Nanobody replacements against a Vibrio antibiotic biosynthesis monooxygenase

This site posed a problem of mixed chemistry: along a strand and the neighbouring helices, hydrophobic side chains lay among charged and polar groups, which are costly to bury without a partner. The target was a Vibrio antibiotic biosynthesis monooxygenase, and the binder was a nanobody. All structures and outcomes were computed rather than measured, with each change judged from its predicted interface.

Target sequence: MSNVYLLAEIEAKPGLSESLYTLLTTLVTESRKEEGCITYELLQDIEKEELFIMREEWKSEQALTEHQQTPHFQYFVTTAQELNLLDKLDVKSFKIVA

Starting nanobody: QVQLVESGGGLVQAGGSLRLSCTASGRTYVLQAMAWFRQAPGKERDRVSAIQLLFGSTWYHDSVKGRFTISRDNAKNTVYLQMNSLKPEDTAVYYCAAKSSWSFDNDEEFKYWGQGTQVTVSS

Predicted starting complex, target first:
């Protein structure tokens, strides 16, 4: 029905930005293959290398639910936890207004 | 928006058990952590337990460690609180709450709240 727009703020612990980058770029590559994925784009803050934003657009809430159940999403979760990569994870939903 | 609905409260004898459920609906994909709070009459609302929805890490207030277990079923958008060895001092209204940040550190970030479910433990 309605597209879903998300920004996920993902921050690495000090010294772990390259490890997180590698993990997130794999997630980008696999997520873009999902039929319900419209946009999956990784941004990194130009002054704080630990800080990333994933900009996402999905065809539906169901598509996003399916994304979170994929092997590549679960691999991200498991690996980030096992390697203790993250200081922060915050997800916000948006609508396009202009 | 996100809506949280609790169930499973009731009256139970000391030493008994109850299982609370909290089901989230709406834009649940933004949620990263959920928690149970409780408030007894005349007391402040206190966090009892919390869980990271994606990572599964849990937190417990010292007063409930070993007796209460928080768990999740992400397919059902539901979080549970299994309450065992209940005591009269566990009597309270129990509230489910959720936030979009994964950390347990800041209770003010819990923006979504259920209506509460009464738990009464009689001696």
């Amino acid at each position: 029905m309605s597209n879903v727009y998300l920004l996920a703020e993902i921050e690495a612990k000090p010294g772990l930005s390259e490890s997180l980058y590698t993990l997130l770029t794999t997630l980008v590559t696999e997520s873009r293959k999902e039929e319900g994925c419209i946009t999956y784009e990784l941004l990194q803050d130009i002054e704080k290398e630990e800080l990333f934003i994933m900009r996402e657009e999905w065809k539906s809430e169901q598509a996003l639910t399916e994304h979170q159940q994929t092997p590549h999403f679960q691999y991200f979760v498991t690996t980030a936890q096992e390697l203790n990569l993250l200081d922060k994870l915050d997800v916000k939903s948006f609508k396009i207004v202009a | 928006q996100v809506q949280l609905v609790e169930s499973g409260g009731g009256l139970v004898q000391a030493g008994g058990s109850l299982r609370l459920s909290c089901t989230a609906s709406g834009r649940t994909y933004v949620l990263q952590a959920m928690a149970w709070f409780r408030q007894a009459p005349g007391k402040e609302r206190d966090r009892v337990s919390a869980i990271q929805l994606l990572f599964g890490s849990t937190w417990y207030h010292d007063s409930v460690k070993g007796r209460f277990t928080i768990s999740r079923d992400n397919a059902k958008n539901t979080v549970y609180l299994q309450m065992n060895s209940l005591k009269p001092e566990d009597t309270a209204v129990y509230y489910c709450a959720a936030k979009s940040s994964w950390s347990f550190d800041n209770d003010e970030e819990f923006k979504y709240w259920g209506q509460g479910t009464q738990v009464t433990v009689s001696s």

Numbering ran sequentially along each chain and followed no antibody scheme. Replacements were always in the nanobody, and each mutant was built on and compared with the running best, initially the starting design.

Our calculations indicated that Y29→D with S57→K disfavored complex formation. In CDR1, Y29 had lain against target V4, L6, E61 and L64 and hydrogen-bonded to S93, while S57 in CDR2 only grazed target Q81. The mutant could not be placed reliably. Aspartate near E61 may have been repelled, though lysine could also have contributed.

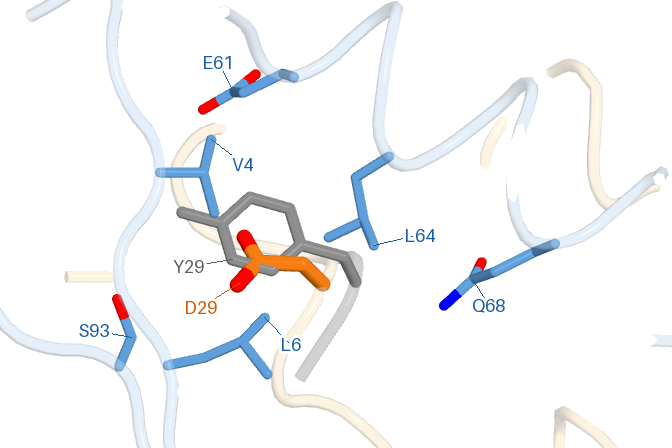
Y29→D near target V4, L6, E61, L64 and S93, with the old side chain gray, the new one orange and target residues blue. In every panel, a dashed line is a polar contact in that particular model; some don't hold up in repeat predictions, and the text doesn't count them.

Binding after L54→Y and W102→E was predicted to be weaker. L54 in CDR2 had touched target F73, and W102 in CDR3 had covered target L86 through L89. No dependable complex emerged, perhaps because glutamate brought charge to the leucines and the acidic D87.

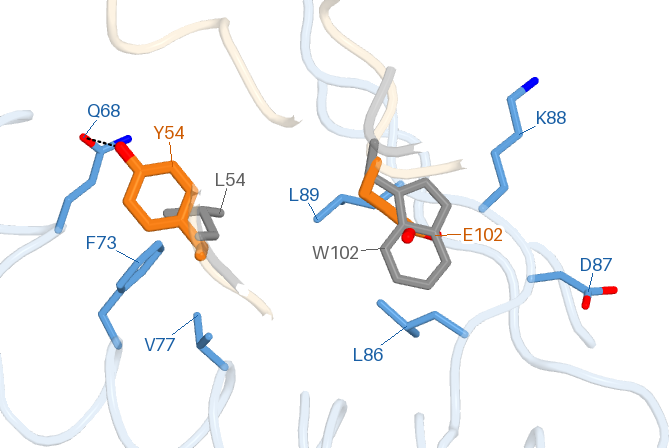
L54→Y and W102→E with target F73, V77 and L86 through L89.

For the Y29→S, W102→F mutant, predicted binding improved greatly, making it the running best. Serine gave up the tyrosine's broad packing but hydrogen-bonded to target E61 and still touched L64. Phenylalanine kept the tryptophan's packing and backbone pairing with target L89, losing the bond to the D87 backbone. Nanobody R27 gained a hydrogen bond to target S93, and nanobody S101 met D90. Smaller side chains may have let both loops settle, but neither replacement was tested alone.

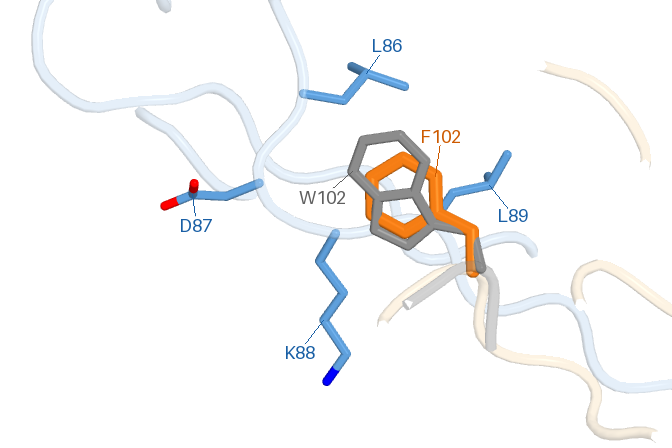
W102→F beside target L86, D87, K88 and L89.

The calculations indicated that S29→K with L54→A strongly disfavored association, leaving the binding mode uncertain. Lysine may have been too long for the serine's place beside target E61, despite its complementary charge, and alanine may have been too short to reach F73.

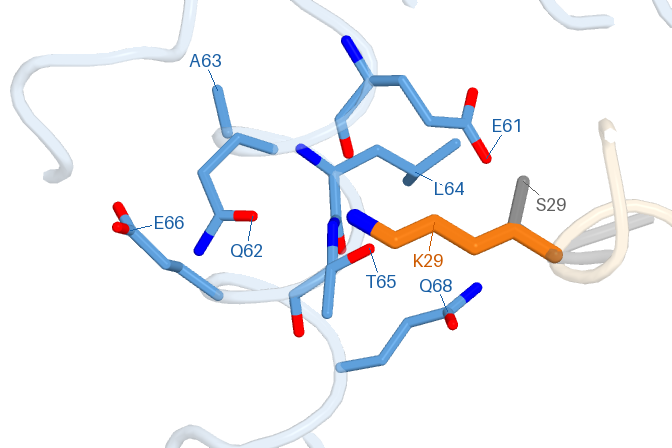
S29→K laid onto the earlier design's pose, near target E61, L64, T65 and Q68.

After S101→R and F102→E, computed binding was much weaker, with no trustworthy arrangement of the chains. S101 had rested against target D90, so arginine might have offered a salt bridge. Any such benefit was apparently outweighed by its bulk or by the loss of the neighbouring ring.

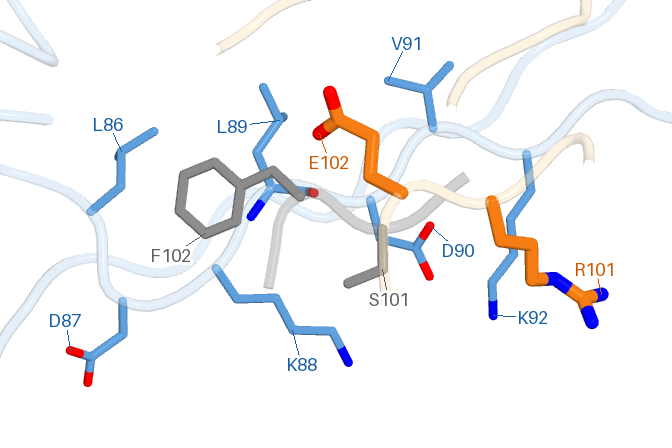
S101→R and F102→E along target L86 through K92.

With R27→H and V30→A, predicted binding persisted about unchanged, and neither was kept. R27 in CDR1 had formed a salt bridge with target E61, touched V4 and bonded to S93, whereas histidine merely brushed E61. Alanine retained target V91 but lost S93. The salt bridge therefore seemed dispensable.

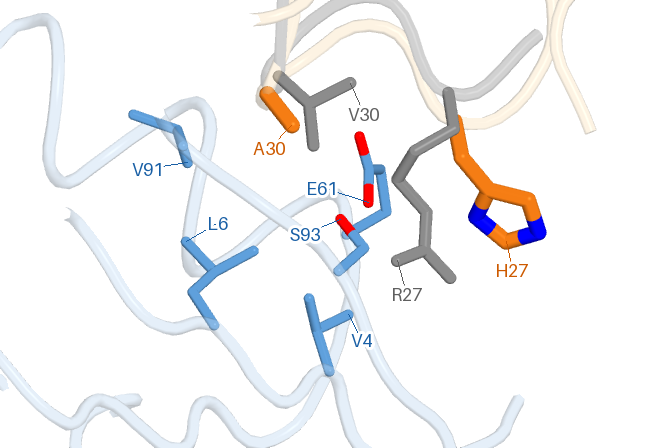
R27→H and V30→A near target V4, E61, V91 and S93.

Modelling indicated that L54→Y with F55→V strongly disfavored the complex, whose geometry became unreliable. F55 in CDR2 had nestled among target V77, Q81, L86 and L89, with a backbone hydrogen bond to Q81. Valine probably underfilled that patch, and tyrosine may have crowded F73.

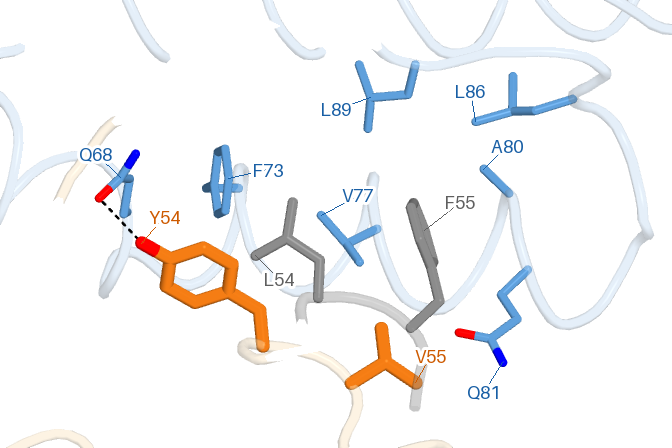
L54→Y and F55→V with target F73, V77, Q81, L86 and L89.

Binding after S57→H and S101→L was expected to be far weaker, and no credible placement was found. Since S57 had made little contact, the likelier cause was leucine, a larger, nonpolar neighbour for the carboxylate of target D90.

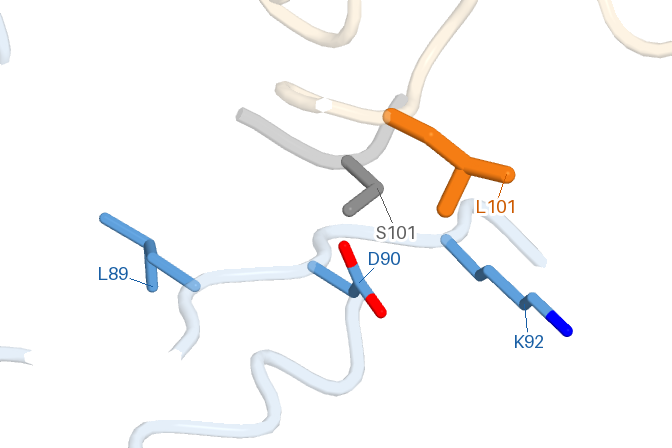
S101→L near target L89, D90 and K92.

For the L54→M, S101→F mutant, modelled binding deteriorated sharply, and its orientation was unresolved. Methionine preserved hydrophobic character beside target F73, so suspicion fell more on the ring introduced next to D90, although the effects were not separated.

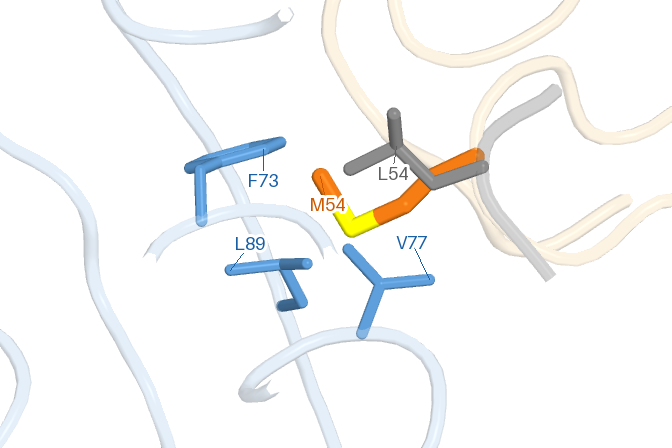
L54→M near target F73, V77 and L89.

Our calculations indicated that S29→W with Q32→L was roughly neutral, so the running best stood. Tryptophan traded the hydrogen bond to target E61 for broad packing that included V4, L6 and S93. Leucine in CDR1 kept the glutamine's contacts with target L89 and V91 and added D90. However, nanobody F55 lost L86 and nanobody S100 lost its bond to D90, possibly cancelling the gains.

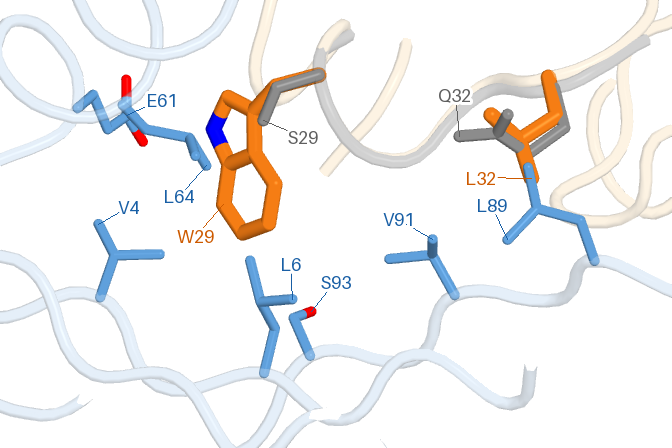
S29→W and Q32→L with target V4, L6, E61, L64, L89 and V91.

Predicted binding after S29→Y and F102→Q was weaker. Tyrosine recovered most of its original contacts, including the bond to target S93, which nanobody R27 lost. Glutamine still paired with the target L89 backbone but no longer covered L86 through K88, suggesting that backbone pairing could not stand in for the ring.

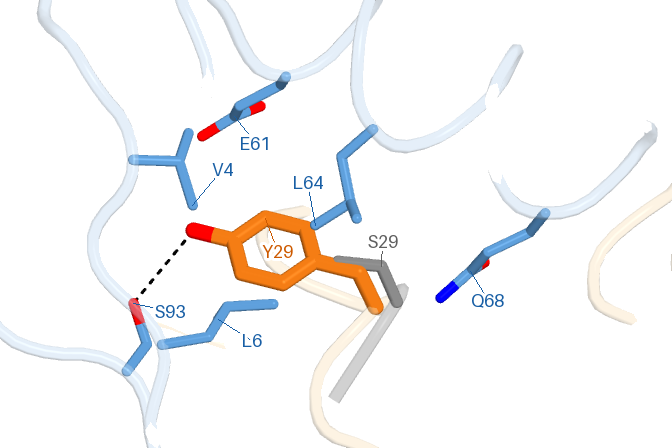
S29→Y near target V4, L6, E61, L64 and S93.

For the S57→T, S100→T mutant, computed binding improved, and both were carried forward. T57 still only skimmed target Q81. T100 in CDR3 kept the serine's hydrogen bonds to target D90 and the V91 backbone, while nanobody S29 gained a backbone bond to E61. Threonine's branching may have steadied the loops, but the local contacts did not explain the gain.

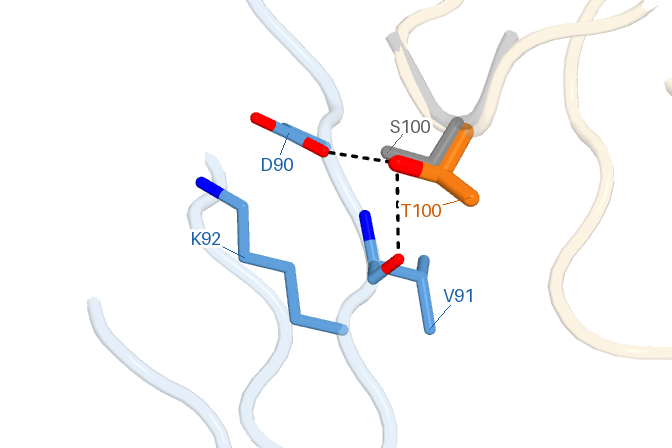
S100→T beside target D90, V91 and K92.

The calculations indicated that S29→R with F102→R strongly disfavored binding, and no convincing complex formed. In the running best, S29 hydrogen-bonded to target E61, T65 and Q68. Arginine probably could not reproduce that compact network, and at position 102 it put charge near target K88 and the leucines.

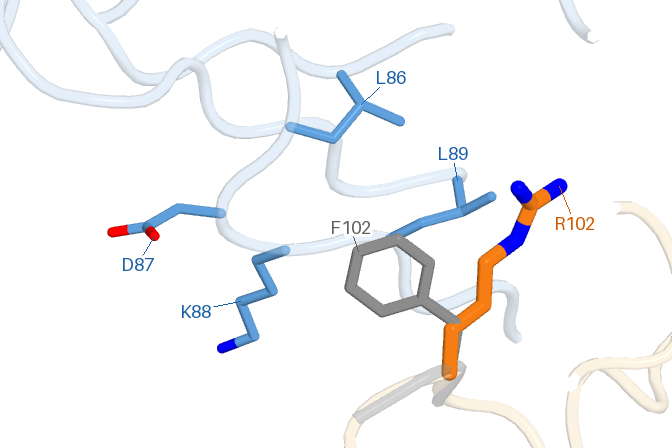
F102→R laid onto the earlier design's pose, beside target L86 through L89.

Binding after R27→N and V30→H was predicted to be stronger, and this mutant became the running best. Asparagine gave up the arginine's contacts and only grazed target E61. Histidine reached target V91, K92 and S93, where valine had by then touched only V91. That wider coverage plausibly outweighed the losses, which included a bond from nanobody T100 to the V91 backbone.

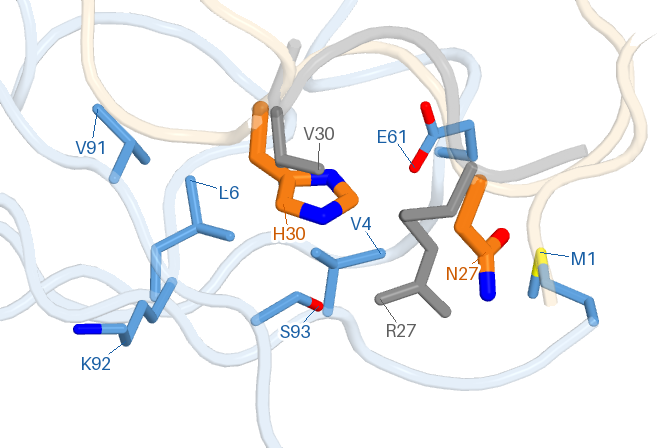
R27→N and V30→H near target V4, E61, V91, K92 and S93.

With S29→W and H30→A, modelled binding deteriorated. Tryptophan again exchanged hydrogen bonds for packing, alanine held only target V91, and nanobody T28 lost its backbone bond to E61. Each residue had appeared in an earlier neutral mutant, but here they displaced richer contacts, which may explain the cost.

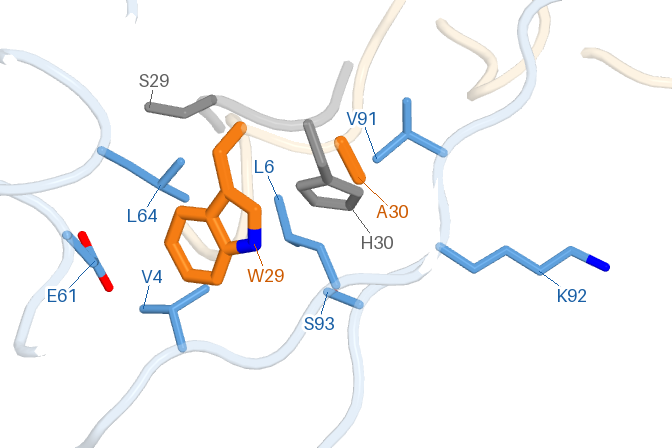
S29→W and H30→A with target V4, L6, E61, L64 and V91 through S93.

Modelling indicated that N27→H with S101→F strongly disfavored association. Histidine gained a hydrogen bond to target E61 and phenylalanine still touched D90, but nanobody T28 and S29 lost their backbone bonds to E61, and S29 its bond to T65. The ring may have shifted the nanobody enough to loosen CDR1.

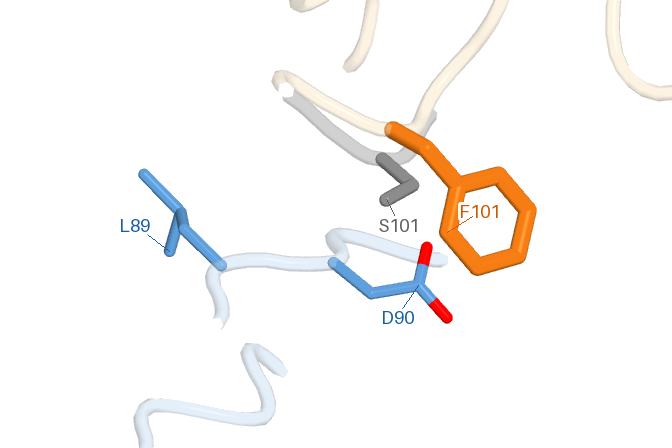
S101→F beside target L89 and D90.

After N27→R and H30→Q, predicted binding was weaker. Arginine restored the salt bridge to target E61 and the contacts with V4 and S93. Glutamine reached only target V91, however, and nanobody S29 lost its bond to T65. The histidine's coverage seemed worth more than the ion pair.

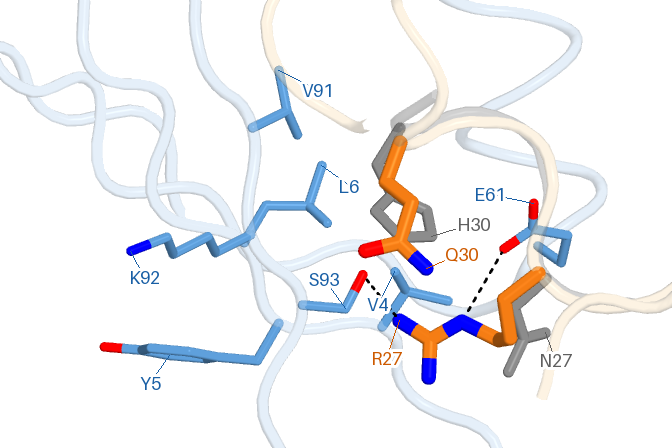
N27→R and H30→Q near target V4, E61, V91, K92 and S93.

For the S29→L, F55→W mutant, computed binding declined. Leucine kept the backbone bond to target Q68 but lost those with E61 and T65, and nanobody T28 also released E61. Tryptophan occupied the phenylalanine's patch, bonding to the target V77 backbone instead of Q81. The eroded CDR1 network was a plausible cause.

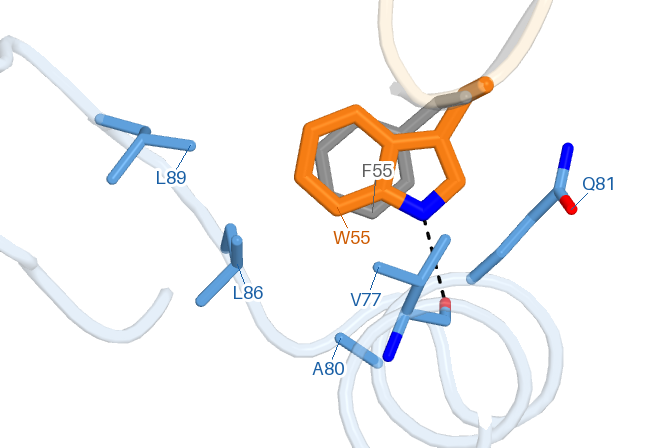
F55→W among target V77, A80, Q81, L86 and L89.

Our calculations indicated that H30→Y with F102→W strongly disfavored complex formation. Tyrosine touched only target S93, and tryptophan lost both D87 and the backbone pairing with L89. Nanobody Q32 also left L89, and T100 lost its bond to D90. The larger rings may have pried the loops from the strand.

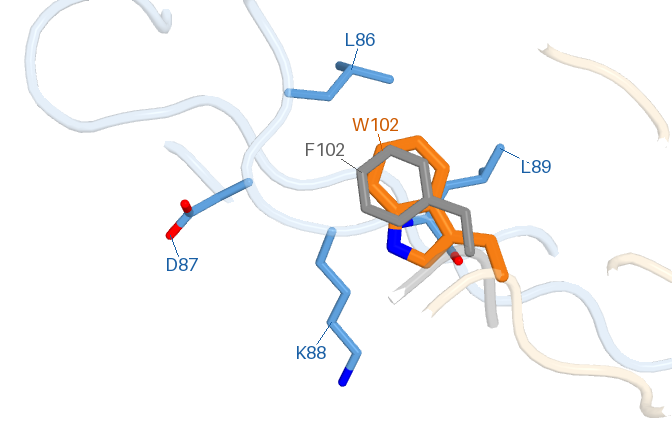
F102→W beside target L86, D87, K88 and L89.

The overall best carried R27→N, Y29→S, V30→H, S57→T, S100→T and W102→F. It had a confidently modelled interface and was predicted to bind far better than the starting design.

Final nanobody: QVQLVESGGGLVQAGGSLRLSCTASGNTSHLQAMAWFRQAPGKERDRVSAIQLLFGTTWYHDSVKGRFTISRDNAKNTVYLQMNSLKPEDTAVYYCAAKTSFSFDNDEEFKYWGQGTQVTVSS

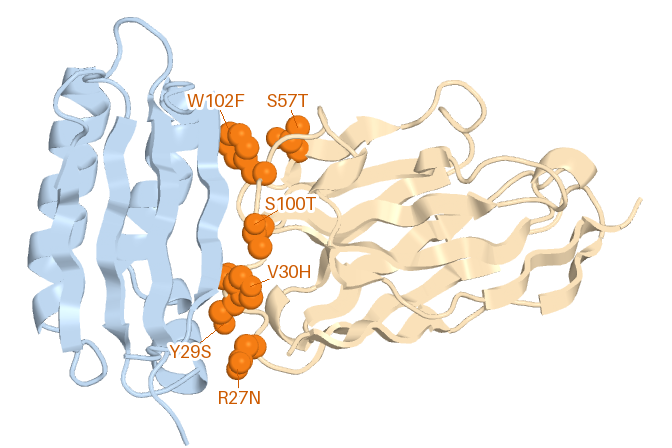
The whole final complex, with the target pale blue, the nanobody pale orange and side chains that differ from the start as orange spheres.

The predictions favored a CDR3 paired backbone to backbone with target L89 and V91, with threonine at 100 bonding to D90, a small serine at 101, and phenylalanine at 102 covering L86 through L89. In CDR2, they favored keeping L54 against target F73 and F55 in the patch around V77, L86 and L89. In CDR1, they favored serine at 29 for hydrogen bonds to target E61, T65 and Q68, and histidine at 30 across V91 through S93, with Q32 beside L89 and V91. A salt bridge from position 27 was not needed.

The changes to avoid were charge at 29 or 102, bulk at 101, and departures from leucine at 54, each of which appeared only in mutants predicted to be worse. Because replacements always came in pairs, these preferences remained inferences about individual positions.